# Substitutions in a nanobody against an SCP2 domain protein

The target is an SCP2 sterol-binding domain-containing protein from Hyphomicrobiales.

Target sequence: MLEALPDIINHREGLVRRGQYVSLRFLVEIGEHAFLIDIDKGRVASVQKGPFVMPSWTFALRAASDSWARFFEAVPAPGYHDLFALLKSRHLKIEGNLHPFMANLRYFKEIFSAVREEVNT

Starting nanobody, numbered sequentially rather than by an antibody scheme: QWQLVESGGGLVQAGGSLRLSCTASGFTFSTAVMAWYRQTAGNEREWVAFIFPGGITEYAKSVKGRFTISRDNAKNTVYLQMNSLKPEDTAVYYCATVREEERGGPLHFYWGQGTPVTVSS

In silico complex, binder last:
Amino acid sequence: MLEALPDIINHREGLVRRGQYVSLRFLVEIGEHAFLIDIDKGRVASVQKGPFVMPSWTFALRAASDSWARFFEAVPAPGYHDLFALLKSRHLKIEGNLHPFMANLRYFKEIFSAVREEVNT
Amino acid sequence: QWQLVESGGGLVQAGGSLRLSCTASGFTFSTAVMAWYRQTAGNEREWVAFIFPGGITEYAKSVKGRFTISRDNAKNTVYLQMNSLKPEDTAVYYCATVREEERGGPLHFYWGQGTPVTVSS
Repeated sequence: MLEALPDIINHREGLVRRGQYVSLRFLVEIGEHAFLIDIDKGRVASVQKGPFVMPSWTFALRAASDSWARFFEAVPAPGYHDLFALLKSRHLKIEGNLHPFMANLRYFKEIFSAVREEVNT
Repeated sequence: QWQLVESGGGLVQAGGSLRLSCTASGFTFSTAVMAWYRQTAGNEREWVAFIFPGGITEYAKSVKGRFTISRDNAKNTVYLQMNSLKPEDTAVYYCATVREEERGGPLHFYWGQGTPVTVSS
């Protein structure tokens, strides 16, 4: 799923442009699996699948596999329909330096929306 | 129209404490992500803390353990309790939020006017 991010994201020129000032590494944890995602000026430069030993990242998005599975359904239930809904219900944990995430919130929300679209086609 | 008004800034000795307040109006406060930022002369605004609707908080490394963000939804107010103040905490402190102007519309970062804090050695 997330390993396909370069193919899903990098051809969406509007989305890449929205993230043109985003160059960072962030972590996504799906249950016991972790992914380090490198963004370079809005393009997904790489995705590395764990396990990792002492990884560094700017911020992390962590949730159980079941929570992510419900989030990625074509028509998610209320409480699972976007990242802030997951946060309110405490299914999603966010940590680290949150400024670049919050300053570019639409860019990051659109990345996850693009993944939802792709996994449901 | 929406508004964010900070108060509580002033002059304090190093090691002292200060409590900032930010009163919000013109939007649904209880579902908003609220933040504190600060700015020193000649520098960009620096993130200090976030508080999410579910009560989840996160802090910049430089203030973690010394500063506490909290909210009172009944009063539409977010607070920043600043303890163990240092001269490097001297800055203008800004309240902020991230909001959609309409459902599915553009995402905006909204700022208050700022409240100055001076920490003397």

All structures and binding effects here are computed, not measured, and may be mistaken.

## Step 1: E58N

The predicted verdict on E58N, in CDR2, is neutral for binding. Both glutamate and asparagine rest against target L98, which suggests that this contact does not need a negative charge. The starting design remains the baseline, the best design so far.

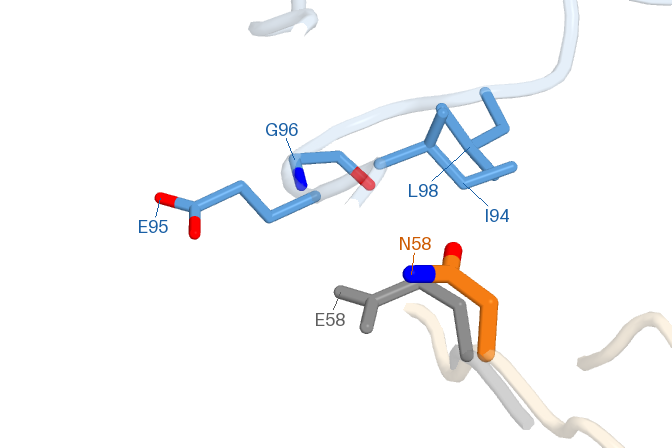
E58N beside target I94, E95, G96 and L98, with the old side chain gray, the new one orange and target residues blue. The close-ups each come from a single predicted structure, whose polar contacts are dashed; a bond that most other predictions lack is treated as absent in the text.

## Step 2: V33L

Introduced into CDR1, V33L is a predicted setback for binding. Valine sits against target F84 and M102, while the leucine variant cannot be placed on the target with confidence. A longer side chain that branches farther from the backbone may fit poorly here. V33 stays.

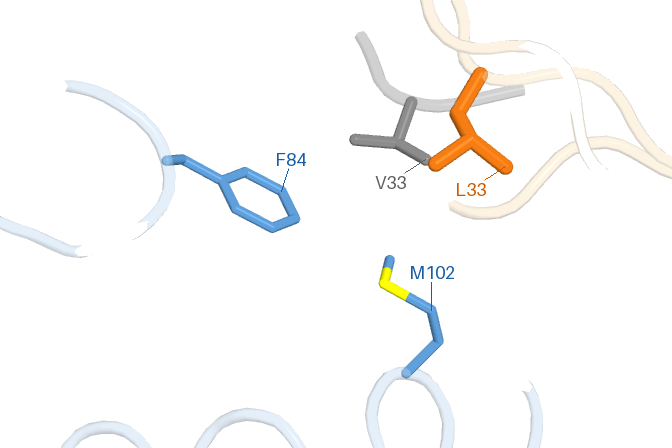
V33L with target F84 and M102.

## Step 3: V98I

V98I, in CDR3, appears inconsequential for predicted binding. Valine only grazes target M102, and isoleucine makes fuller contact, while the backbone of binder G104 gains a hydrogen bond to target R106. However, binder V33 and F109 both lose touch with M102, so the extra carbon seems only to redistribute the packing. The baseline is unchanged.

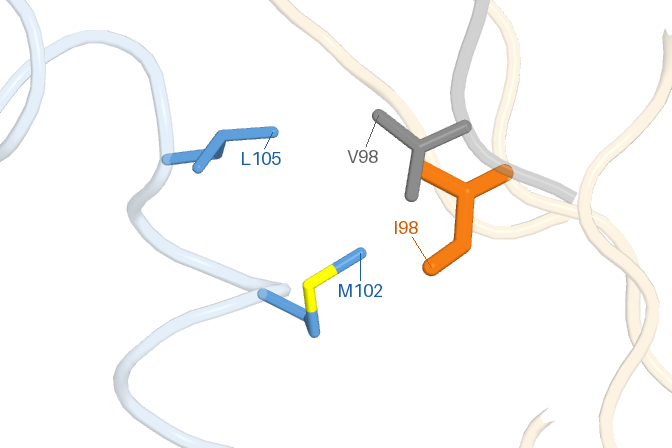
V98I with target M102 and L105.

## Step 4: F52V

The CDR2 variant F52V is computed to destabilize binding. The phenylalanine ring spans target F84, L87, L98 and M102, and with valine no reliable complex emerges. Valine is probably too small to cover this hydrophobic patch, and F52 is retained.

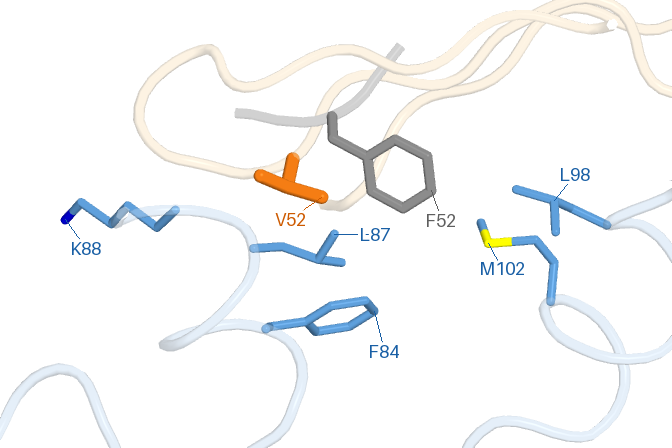
F52V among target F84, L87, K88, L98 and M102.

## Step 5: F50W

Placed in CDR2, F50W is expected to set binding back. F50 lies against target L98 and M102, whereas the tryptophan variant has no dependable binding mode. The larger ring may crowd a surface already shared with binder W47 and F52. The substitution is dropped.

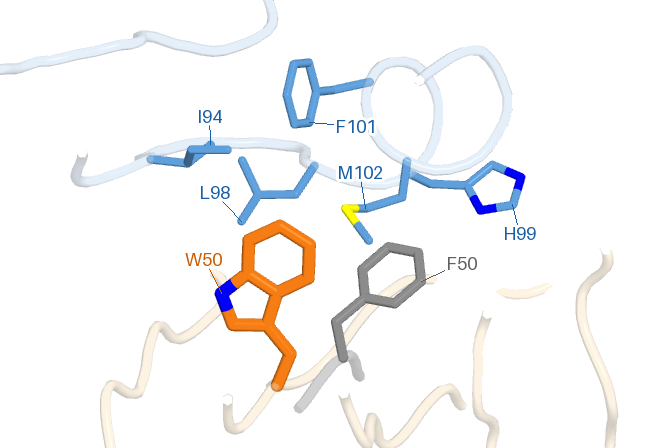
F50W near target I94, L98, H99, F101 and M102.

## Step 6: T31E and H108A

Together, T31E in CDR1 and H108A in CDR3 appear highly beneficial to predicted binding. T31 only brushes target K88, and E31 holds no steady contact in this model. Neither histidine nor alanine at binder position 108 has one either.

The gains show up in CDR2, where F52 adds target I94, and E58 meets target E95 and hydrogen bonds to the backbone of target G96. The nanobody may be seating differently, but the contacts do not show why, and neither substitution can be credited alone. Both enter the baseline.

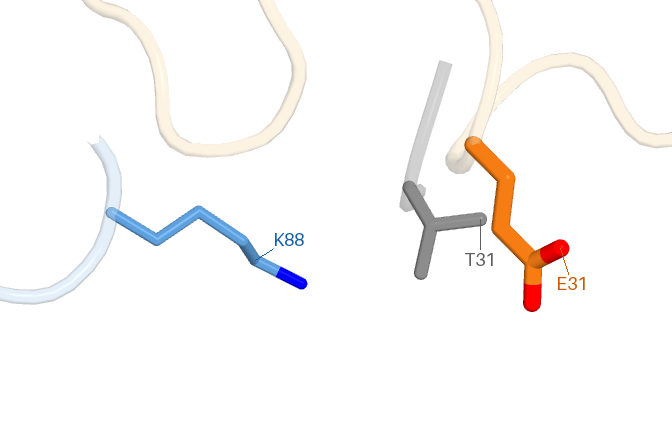
T31E with target K88.

## Step 7: G104D and F109D

The predicted verdict on the CDR3 pair G104D and F109D is destabilizing. G104 only skims target R106, and aspartate there forms a salt bridge with target R18. D109 gives up the phenylalanine's contact with target A103, and the backbone of binder G105 loses its hydrogen bond to R106. These losses may outweigh the new charge pair, though this step cannot separate the two substitutions. Neither is kept.

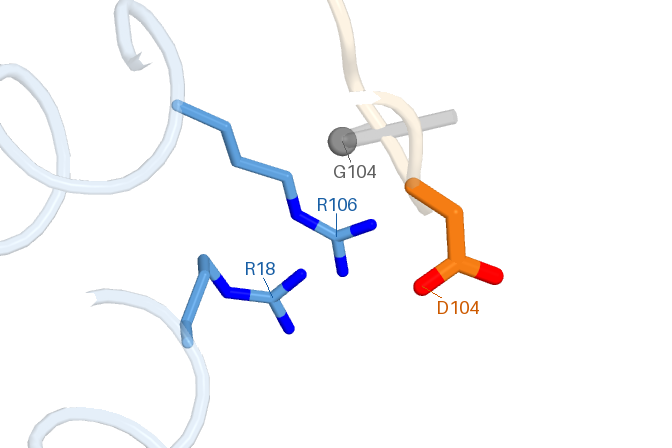
G104D with target R18 and R106, the old binder overlaid on the new pose.

## Step 8: E58T

On this baseline, E58T is a setback for modelled binding. Glutamate touches target E95 and L98 and hydrogen bonds to the G96 backbone, while threonine touches target I94 instead. Binder W47 and F52 also lose target L98, although F109 gains target H99.

Threonine is probably too short to keep that hydrogen bond. The neutral E58N is consistent with this, since its baseline has no such bond to lose. E58 stays.

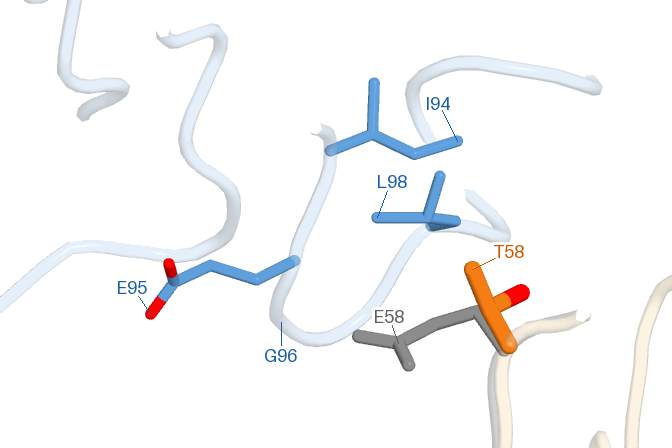
E58T beside target I94, E95, G96 and L98.

## Step 9: G104D

Alone, G104D appears inconsequential for computed binding. Where glycine grazes target R106, aspartate grazes both R18 and R106 without a salt bridge, and the backbone of binder R103 gains a hydrogen bond to R106. Step 7 shares this baseline, so its decline probably comes from F109D, alone or in combination. G104D is not carried forward.

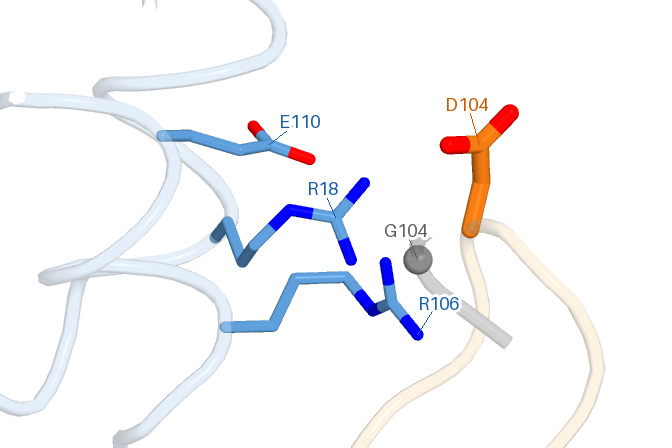
G104D with target R18, R106 and E110, the old binder overlaid on the new pose.

## Step 10: F52L

The F52L variant is predicted to be strongly destabilizing for binding. The ring now contacts target F84, L87, I94, L98 and M102, and the leucine variant yields no trustworthy placement. Hydrophobicity alone seems insufficient, and the patch may need the broad, flat face of a ring. The baseline keeps F52.

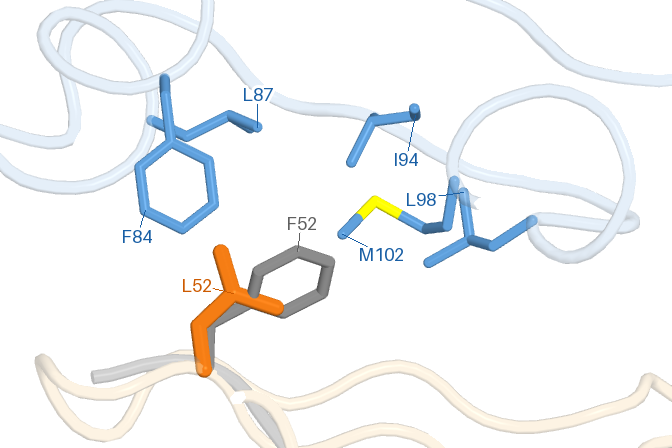
F52L among target F84, L87, I94, L98 and M102.

## Step 11: E100Q

Introduced into CDR3, E100Q is a large predicted setback. Glutamate forms a salt bridge with target K109, and with glutamine the bound arrangement becomes uncertain. Because the two side chains are nearly the same size, the lost negative charge is the likely cause. E100 stays.

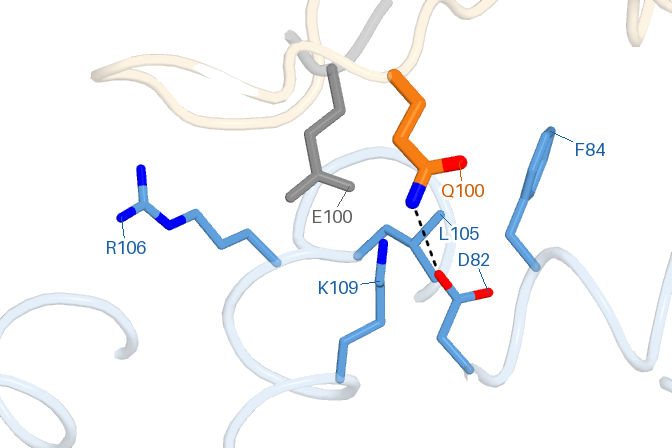
E100Q near target D82, F84, L105, R106 and K109.

## Step 12: G55D

G55D, in CDR2, appears beneficial to predicted binding. Neither residue makes a lasting contact with the target, so the contacts do not explain the gain. An effect on loop shape or longer-range electrostatics is possible. G55D joins T31E and H108A in the baseline.

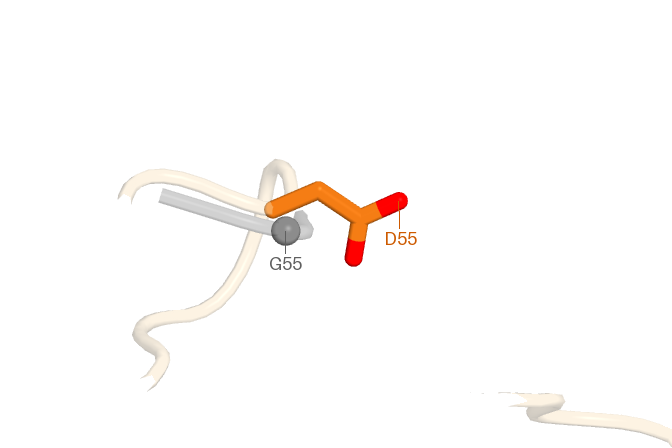
G55D, with no target residue close enough to draw.

## Step 13: L107Y

The computed verdict on L107Y, in CDR3, is strongly stabilizing for binding. Leucine contacts target A103 and L105. Tyrosine leaves A103, keeps L105, extends along R106 and K109, and hydrogen bonds to K109. It plausibly suits this helix because a ring can lie against the long arginine and lysine side chains while offering a hydroxyl to a polar tip. L107Y is carried forward.

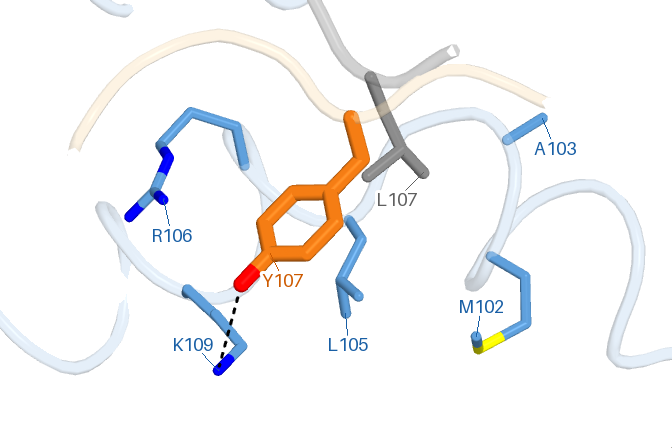
L107Y with target M102, A103, L105, R106 and K109.

## Step 14: V33I

In this binder, V33I is a neutral change for predicted binding. Isoleucine keeps valine's contacts with target F84 and M102, although binder Y107 loses its hydrogen bond to target K109. Set beside V33L on the starting design, this suggests that the position prefers branching at the beta carbon, which valine and isoleucine share. The baseline retains valine.

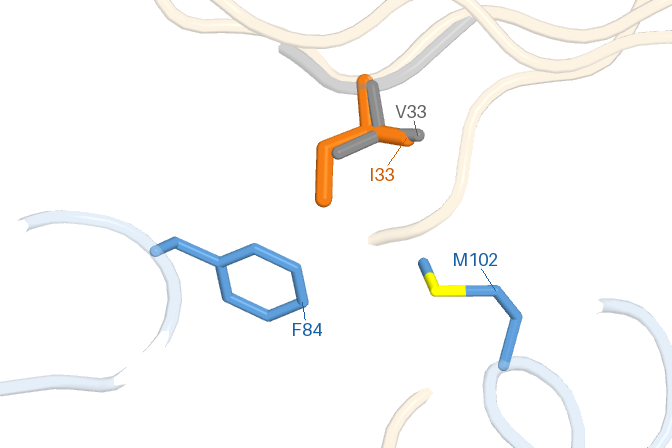
V33I with target F84 and M102.

## Step 15: F52Q and I56D

The CDR2 pair F52Q and I56D appears highly detrimental to modelled binding. Q52 keeps target L87 and I94 and hydrogen bonds to the I94 backbone, but loses F84, L98 and M102. D56 trades isoleucine's contacts with target L87 and R90 for a salt bridge with target K93.

The surrounding contacts shift too. Binder W47 exchanges target L98 and H99 for G96, and binder G54 loses its backbone hydrogen bond to target R90. Binder V33 and Y107 pick up target L87 and F84, respectively. The new polar bonds apparently cannot repay the lost hydrophobic packing, though each substitution's share is unknown. Both are discarded.

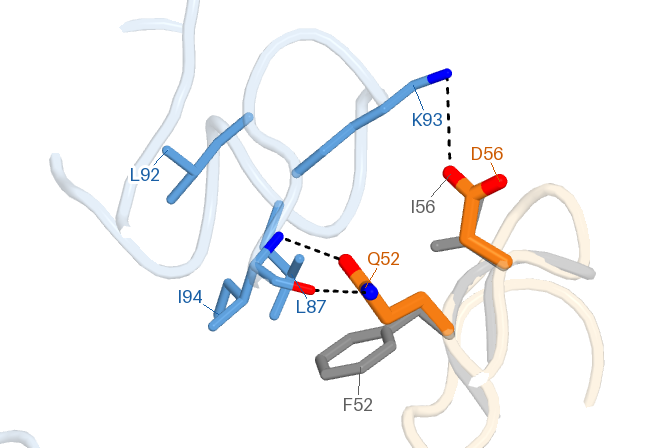
F52Q and I56D with target L87, L92, K93 and I94, the old binder overlaid on the new pose.

## Step 16: F52Y

F52Y is predicted to destabilize binding severely. Phenylalanine nestles among target F84, L87, I94, L98 and M102, and adding just a hydroxyl leaves no convincing complex. The site may lack either room or a hydrogen-bond partner for that group. With the valine, leucine and glutamine variants, this points to a need for a wholly nonpolar ring. F52 remains.

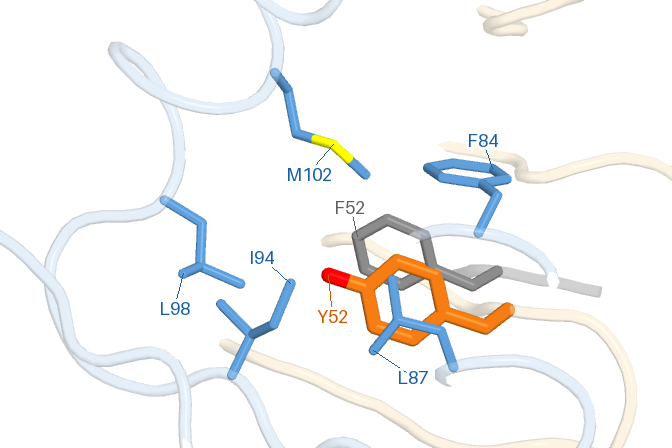
F52Y among target F84, L87, I94, L98 and M102.

## Step 17: F109V

Introduced into CDR3, F109V is a major setback for expected binding. Phenylalanine covers target H99, M102 and A103, while valine scarcely reaches H99 and A103. Binder W47 also loses target H99, and binder Y107 no longer packs against target K109. As the pair containing F109D also suggests, a large side chain here probably helps seat the loop on the target's helical surface. F109 is retained.

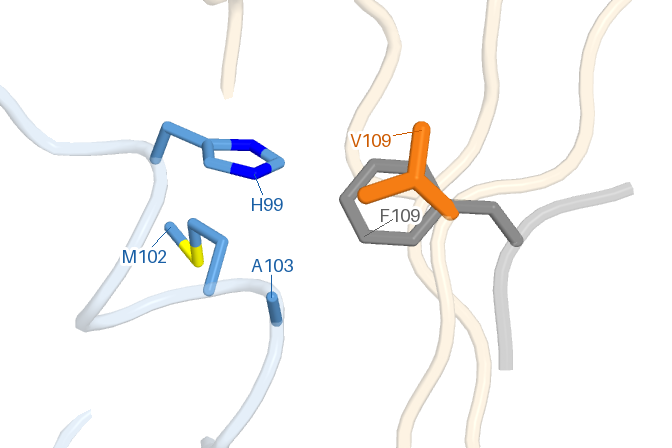
F109V with target H99, M102 and A103.

## Step 18: G104D

With G55D and L107Y now in the baseline, G104D appears detrimental to predicted binding. In place of glycine's glancing contact with target R106, aspartate lies against target R18, N104 and R106. It forms a salt bridge with R18 and hydrogen bonds to the backbone of target L105, R106 and Y107. Target A103 gains a backbone-to-backbone hydrogen bond with binder G105 and a contact with binder A108.

In exchange, target R106 loses both its salt bridge with binder E100 and its hydrogen bond with the G105 backbone, and binder Y107 leaves target L105. The aspartate seems to draw CDR3 away from a more favorable arrangement. Its neutral result in step 9 indicates that the effect depends on the rest of the binder. G104 stays.

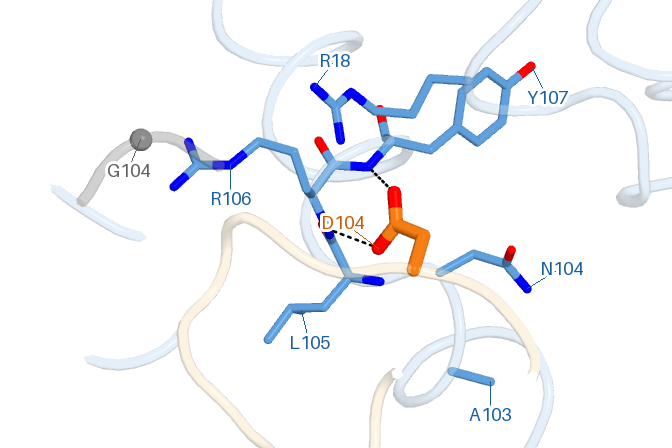
G104D with target R18, A103, N104, L105, R106 and Y107, the old binder overlaid on the new pose.

## The design with T31E, G55D, L107Y and H108A

The best design in this ranked series carries T31E, G55D, L107Y and H108A. Its predicted binding is far better than that of the start, and its interface is modelled with confidence. In this complex, binder E31 forms a salt bridge with target K88, a contact not seen in step 6, and binder E100 pairs with target R106.

Final sequence: QWQLVESGGGLVQAGGSLRLSCTASGFTFSEAVMAWYRQTAGNEREWVAFIFPGDITEYAKSVKGRFTISRDNAKNTVYLQMNSLKPEDTAVYYCATVREEERGGPYAFYWGQGTPVTVSS

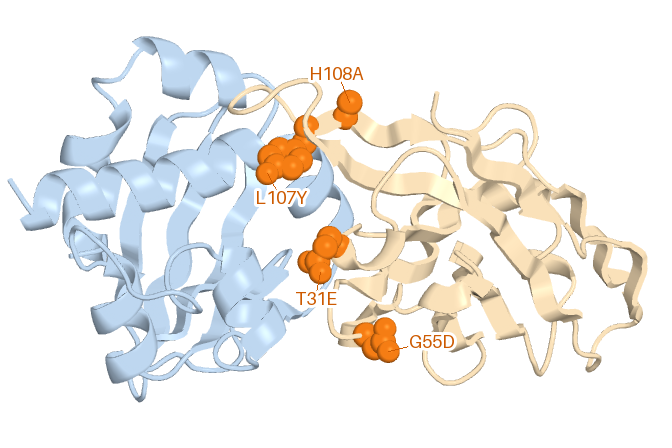
The whole final complex, with the target pale blue, the binder pale orange and the side chains that differ from the start as orange spheres.

## What this target wants from a binder

The predictions favor a closely fitted nonpolar center over target F84, L87, I94, L98 and M102. On the binder, that means phenylalanine at 52 and 50, valine or isoleucine at 33, and phenylalanine at 109 to extend the cover over target H99 and A103. Framework Y37 and W47 also meet H99, though neither is varied here.

Around that center, they favor tyrosine at binder 107 against target L105, R106 and K109, a negative charge at binder 100 near R106 or K109, and glutamate at binder 58 to reach the target G96 backbone. They also favor binder D55 and the pairing of E31 with A108, for reasons the contacts leave unsettled.

The predictions argue against smaller or more polar residues at binder 52 and 109, tryptophan at 50, leucine at 33, threonine at 58 and loss of the charge at 100. Aspartate at binder 104 brings no predicted gain in any background tried, so a new salt bridge is best weighed against the contacts it displaces.